# A nanobody against an MmcQ/YjbR family protein: design review

The starting design was a 125-residue nanobody (VHH) modelled against an MmcQ/YjbR family DNA-binding protein from Lactobacillaceae. All structures and outcomes here were computed, so every statement about binding is a prediction from a modelled interface and not a measurement. Residues are numbered sequentially along each chain, without an antibody numbering scheme.

Target sequence: MTRGELFAYLLNTYNVTPEFMWKRHPKYAVFRHPDNKKWFALVMNVDPLKVGINDSPNNEIEVLDVKMNPEEISILQKAAGFKPAYHMNKEHWISIILDQFTLGKIIPLIANSFELTM

Starting nanobody: QVQLQESGGGLVQAGGSLRLSCAASGHTSSIRATGWFRQAPGKEREFVGAIFKLVGVESYADSVKDRFTISRDNAKNTVYLEMNNLKPEDTAVYYCAAAIKVSREYERPEAYAYWGQGTQVTVSS

Predicted structure:
Amino acid sequence: MTRGELFAYLLNTYNVTPEFMWKRHPKYAVFRHPDNKKWFALVMNVDPLKVGINDSPNNEIEVLDVKMNPEEISILQKAAGFKPAYHMNKEHWISIILDQFTLGKIIPLIANSFELTM
Amino acid sequence: QVQLQESGGGLVQAGGSLRLSCAASGHTSSIRATGWFRQAPGKEREFVGAIFKLVGVESYADSVKDRFTISRDNAKNTVYLEMNNLKPEDTAVYYCAAAIKVSREYERPEAYAYWGQGTQVTVSS
């Protein structure tokens, strides 16, 4: 799925909009709870090599970071489309290669992160 | 409370296939992982494979890797074990189990809170 599709889903479902907080990375988008300001999702355009993808035809790929329990991370980060967290704490966050997943597969990952950050 | 019901066991010739079903009812939203175990007569219960709620990641014991496949139908709250190229050594009672917390020890029976009653699979030579 694309970042635009993900942003629309987050607006329609969670009533949140992206926050752009890095001058050197103007497309890095943070999604936080309105009430407690905790981050539950981060979307980044990254060099595939920085997430261990050596054969991508693209100069940049879309990476979604979500919060997850460390035990689930240890199982999932070895699966296709999952990587150790880029940018965020690797013990509590996992990276998802966004174009390898449909919205239906992303929905439970976002919901899990949202609940963990309440 | 979660209730699990296995089905699909039976007698099959070596080289054959079977598909087992594990239907979940009750508080199914609490399930984080579903595991398959088997127990042959005189042996300890052994791990067969597991599927995790988040993105359906599958893990398998080496003895069944490439022959068995776990899948899930979320609409039916059902997990399947498709067994291909069955061998006499696969003869056992097969159990499904549900975990309400994911553990790195997911290959151990103690990681699972709820269990089905089991279904017999018999592979004749």

The nanobody sat on a largely helical patch of the target, with CDR2 supplying much of the nonpolar contact. Its L54 lay among target M68, L76, P108, L109 and N112. Binder V55 packed against target L76, F82 and L109, and binder V57 against target L76 and A79. Binder F52, also in CDR2, and Y106, in CDR3, both rested on target I75. Target E72 met binder V102 and formed a salt bridge with R32 of CDR1, which also hydrogen bonded to target N112.

Each step made one or more mutations in the nanobody and compared the result with the template, meaning the best design up to that point.

## 1. L54F

With L54F in CDR2, predicted affinity decreased. The phenylalanine kept all of the leucine's target partners, M68, L76, P108, L109 and N112, and also reached E72. Next to it, however, binder V55 lost its hold on target L76 and L109. The rigid ring may have fitted this site less comfortably than leucine, at its neighbor's expense. The starting design remained the template.

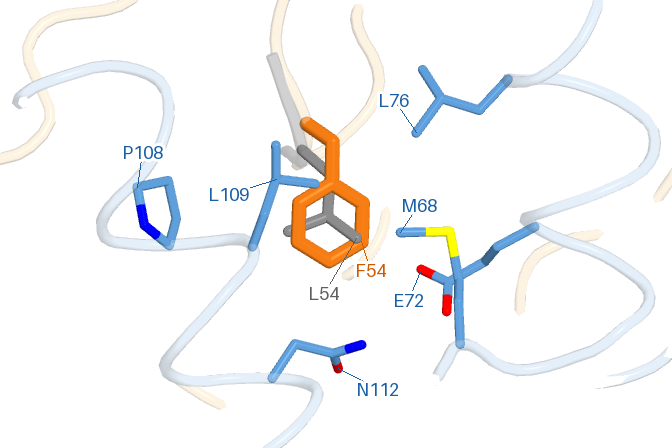
L54F beside target M68, E72, L76, P108, L109 and N112, with the old side chain in gray, the new one in orange and target residues in blue. Throughout, dashed lines are the polar contacts of just the one model drawn; some don't hold up in repeat predictions, and the text doesn't count them.

## 2. L54F+S103T

L54F+S103T also ranked worse than the template. This time binder F54 gained target E72 but gave up L76. In CDR3, S103 had only grazed target I75, and the slightly larger threonine made similarly faint contact with E71 and I75. The shared phenylalanine was the likelier cause, since it had underperformed alone. Neither mutation was kept.

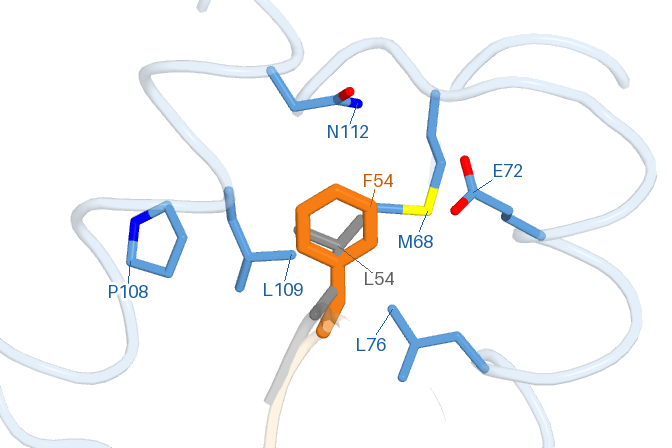
L54F with target M68, E72, L76, P108, L109 and N112.

## 3. I100L+A113D

The CDR3 pair I100L+A113D left predicted affinity about the same. Neither position touched the target consistently, before or after mutation. Elsewhere in the loop, binder R104 picked up a salt bridge and a backbone hydrogen bond with target E71, but these brought no clear gain in rank. The template stayed as it was.

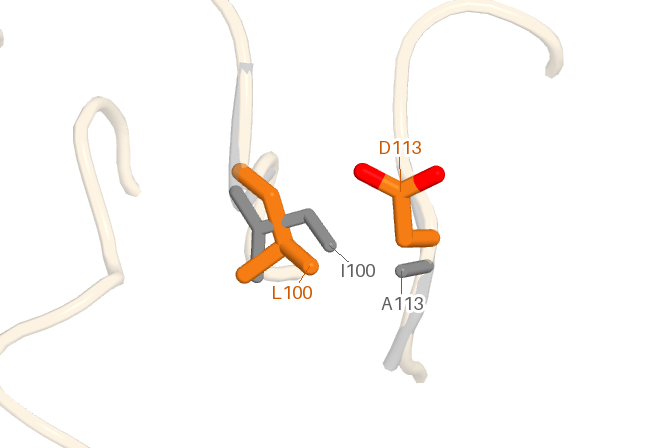
I100L and A113D, with no target residue near enough to be drawn.

## 4. R104H

R104H, in CDR3, underperformed in silico. The template's arginine had only brushed target S74, whereas the histidine packed against it and formed a hydrogen bond. These contacts did not explain the decline, and they showed that an added hydrogen bond need not improve a design. Arginine was retained.

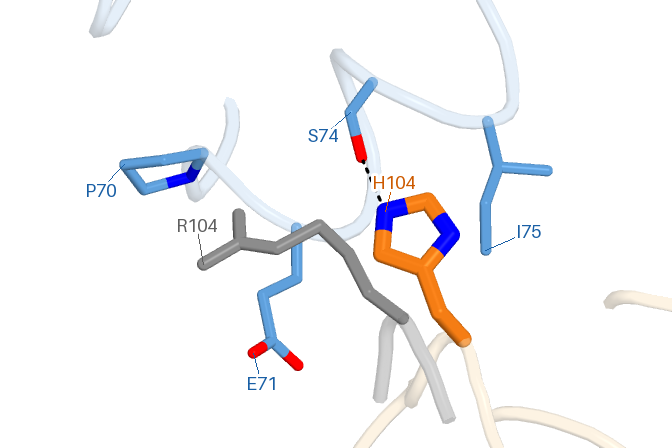
R104H near target P70, E71, S74 and I75.

## 5. V55H+V57F

Predicted affinity increased with V55H+V57F in CDR2. Where V55 had met target L76, F82 and L109, the histidine met only L76. The larger side chain at 57 kept target A79 and traded L76 for I75. Binder L54 shifted from target L76 toward E72, and binder R32 lost its hydrogen bond to target N112.

The loop appeared to have settled differently on the helix, but the contacts gave no obvious reason for the gain, and this step could not assign it to either mutation. Both were carried into the new template.

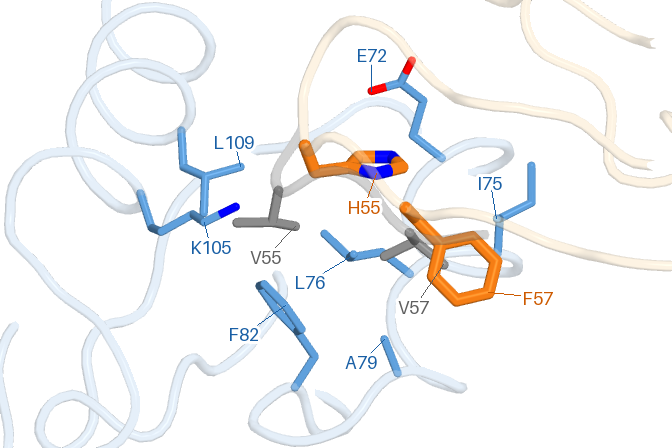
V55H and V57F with target E72, I75, L76, A79, F82, K105 and L109.

## 6. L54G+H55Y+R104L

L54G+H55Y+R104L ranked far worse, and the model could not place the variant reliably on the target. In the template, binder L54 had packed against target M68, E72, P108, L109 and N112, and binder H55 against L76. By now binder R104 had a salt bridge and a backbone hydrogen bond with target E71 and leaned on S74.

Glycine removed a well-surrounded side chain, tyrosine added bulk, and leucine could not pair with an acid. Any of these could have contributed, and all were discarded.

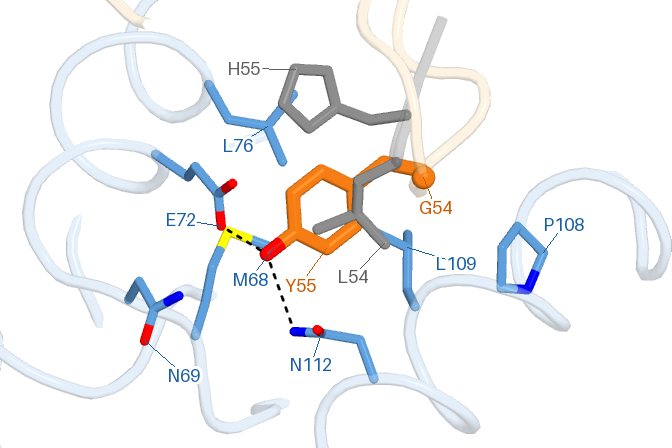
H55Y and L54G with target M68, N69, E72, L76, P108, L109 and N112.

## 7. L54H+H55R+F57L

Predicted affinity fell sharply with L54H+H55R+F57L, which likewise gave no dependable pose. Histidine put a polar ring where leucine had met target M68, P108 and L109. Arginine brought a long, charged side chain to the position beside target L76, and leucine replaced the ring that had covered target I75 and A79. Polarity and charge on a mostly nonpolar surface were a plausible cause, although the three effects could not be separated. The template was unchanged.

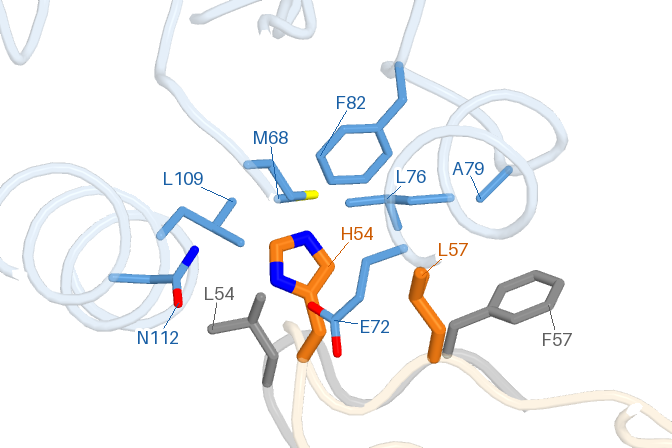
L54H and F57L, overlaid on the template's pose, with target M68, E72, L76, A79, F82, L109 and N112.

## 8. F52G+H55Y

F52G+H55Y was expected to hurt binding badly, and its position on the target was uncertain. Glycine removed the binder ring that had lain on target I75 and may also have loosened CDR2. Tyrosine again replaced the histidine beside target L76. Both variants containing H55Y had also lost a large side chain to glycine, so tyrosine itself could not be judged. The pair was dropped.

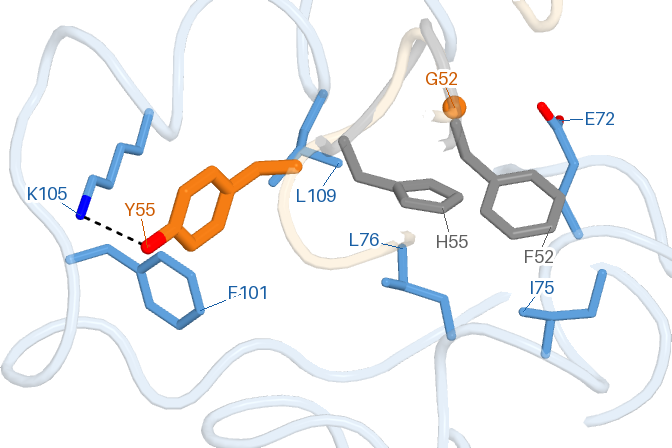
H55Y and F52G with target E72, I75, L76, F101, K105 and L109.

## 9. R104F

On its own, R104F ranked far worse than the template. No trustworthy pose emerged to show where the ring went. The arginine had packed against target S74 and held E71 through a salt bridge and a backbone hydrogen bond. Phenylalanine could not supply the charge pair, which may have mattered in this particular template. R104 stayed.

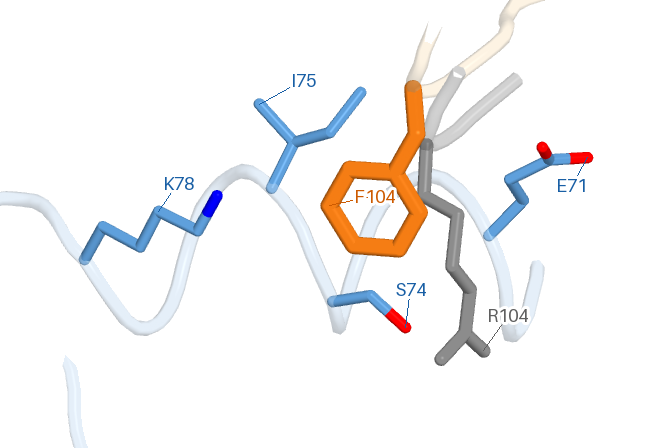
R104F near target E71, S74, I75 and K78.

## 10. R104S

R104S lowered predicted affinity, though less severely. The serine preserved the backbone hydrogen bond to target E71 and replaced the salt bridge with an ordinary hydrogen bond, but it no longer packed against S74. A small polar residue thus seemed able to maintain the pose while offering less than arginine had. The mutation was not adopted.

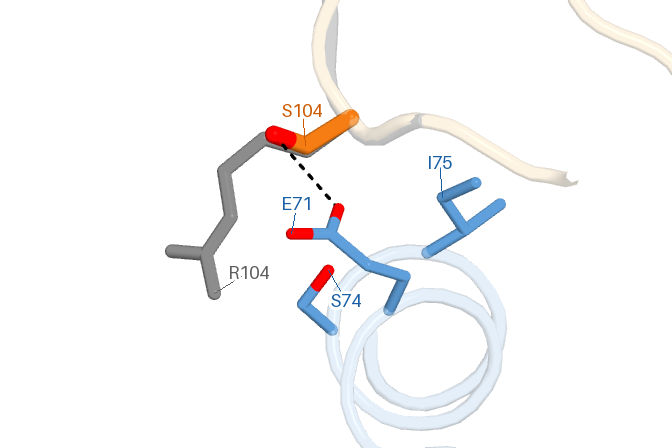
R104S near target E71, S74 and I75.

## 11. S103G+Y106V

The CDR3 pair S103G+Y106V underperformed by a wide margin in silico and could not be positioned with confidence. Binder S103 had been at the fringe of target E71 and I75, while Y106 had packed directly on I75. The shorter valine may have left that isoleucine uncovered, and glycine may have made the loop more mobile. Neither was tested alone, and neither was kept.

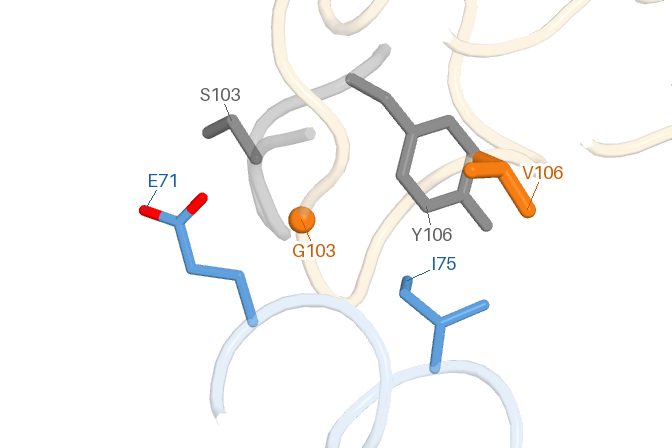
S103G and Y106V with target E71 and I75.

## 12. F57V

F57V, which restored the original residue, ranked better. The phenylalanine had packed against target I75 and A79, whereas valine made only light contact with I75, L76 and A79. Meanwhile, binder H55 gained a hydrogen bond to target E72. The smaller residue may have let CDR2 settle so that the histidine could reach the acid.

This variant became the template. It differed from the start only by V55H, which isolated that histidine as beneficial in the predictions and showed that F57 had been a cost alongside it.

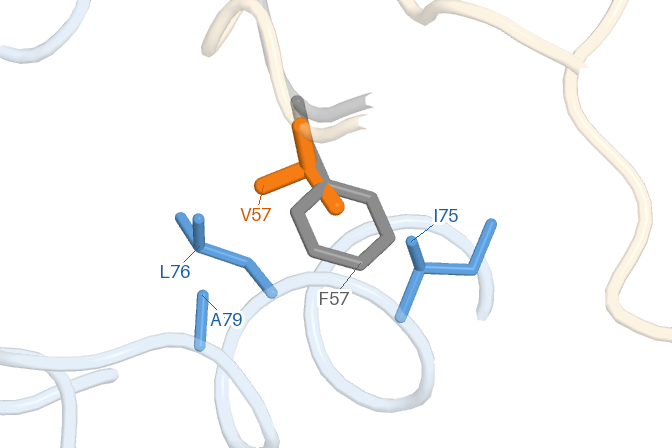
F57V with target I75, L76 and A79.

## 13. E105R

E105R made no appreciable difference to predicted affinity. Neither the glutamate nor the arginine at this CDR3 position had a lasting contact with the target, which probably explained why reversing the charge mattered so little. The template kept E105.

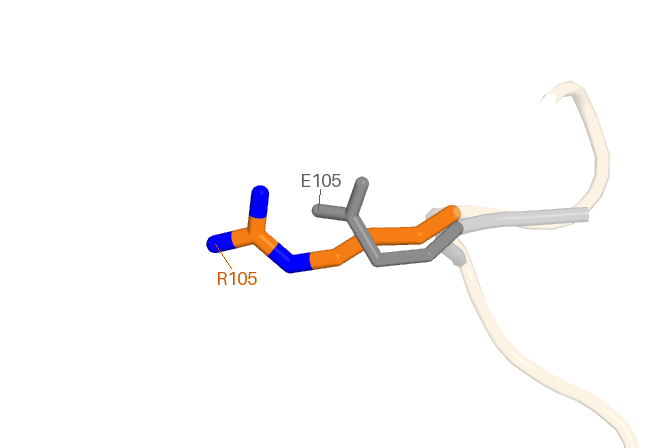
E105R, with no target residue close enough to be shown.

## 14. R104F+E105R+A113D

R104F+E105R+A113D outperformed the template in silico. Binder R104 had engaged target E71 through packing, a salt bridge and a backbone hydrogen bond. The phenylalanine gave up those polar links and spread across target P70, E71 and S74, where a flat ring could cover the proline and the glutamate's carbon chain. Binder R105 and D113, like their predecessors, made no persistent target contact. In CDR2, both H55 and V57 gained packing against target I75.

R104F had ranked far worse in step 9, so its effect depended on context. The return of V57, the two accompanying mutations or some combination could have made the difference. No single mutation could be credited, and all three entered the template.

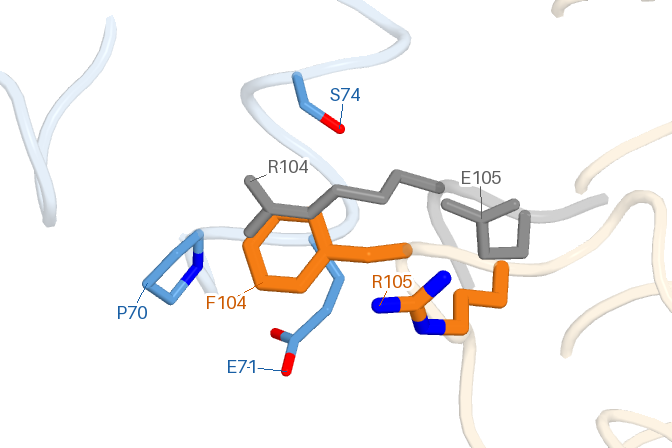
R104F and E105R with target P70, E71 and S74.

## 15. H55S+F104L

With H55S+F104L, predicted affinity decreased steeply. Binder H55 had hydrogen bonded to target E72, made a backbone hydrogen bond with K105 and packed against I75 and L76. The shorter serine retained only L76. Leucine at 104 kept target E71 and reached I75, but lost P70 and S74.

Binder L54 also lost target M68, binder V102 lost target E71, and the nanobody's framework R72 came close to the like-charged target K105. Binder R32 regained its hydrogen bond to target N112 and binder V57 packed on target A79, evidently without compensating. Shrinking both side chains seemed to have shifted the whole interface, and the template stood.

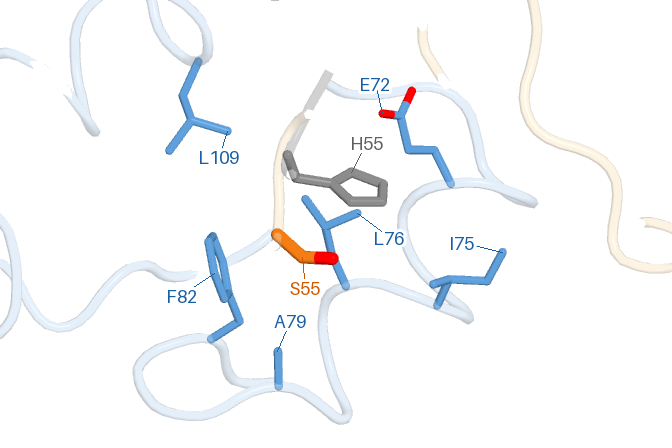
H55S with target E72, I75, L76, A79, F82 and L109.

## The best design and what the target wants

The best design came from step 14 and carried V55H+R104F+E105R+A113D. It ranked far better than the start, and its interface was modelled with confidence.

Final nanobody: QVQLQESGGGLVQAGGSLRLSCAASGHTSSIRATGWFRQAPGKEREFVGAIFKLHGVESYADSVKDRFTISRDNAKNTVYLEMNNLKPEDTAVYYCAAAIKVSFRYERPEAYDYWGQGTQVTVSS

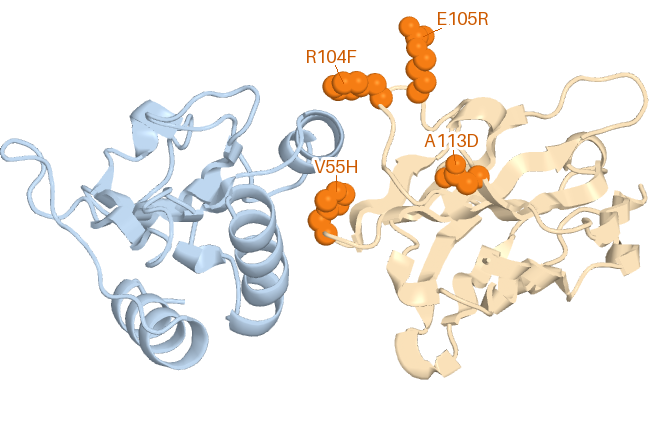
The whole final complex, with the target in pale blue, the nanobody in pale orange and the side chains that differ from the start as orange spheres.

The predictions favored a binder that covered the helical stretch from target P70 to L76 with CDR2 and CDR3 together. Target I75 was central, surrounded by binder F52, H55, V57 and Y106. The aromatics at 52 and 106 looked worth preserving, although each was replaced only alongside another mutation. Binder V102 packed against target E71 and E72 and was never varied.

In CDR2, the predictions favored leucine at 54, against target M68, E72, L109 and N112. They favored histidine at 55, where it combined nonpolar packing with hydrogen bonds to target E72 and K105, and the compact valine over phenylalanine at 57. At 104, arginine paired with target E71 outranked the single replacements tried. Phenylalanine over target P70, E71 and S74 succeeded only in the company of V57, R105 and D113. Positions 100, 105 and 113 made no stable target contact and tolerated the mutations tried.

The predictions argued against phenylalanine at 54 or 57, against combinations that put glycine in the binding loops or added polarity and charge at 54 and 55, and against shrinking 55 and 104 together. Above all, they favored close, well-sized packing around target I75, with histidine at 55 reaching target E72.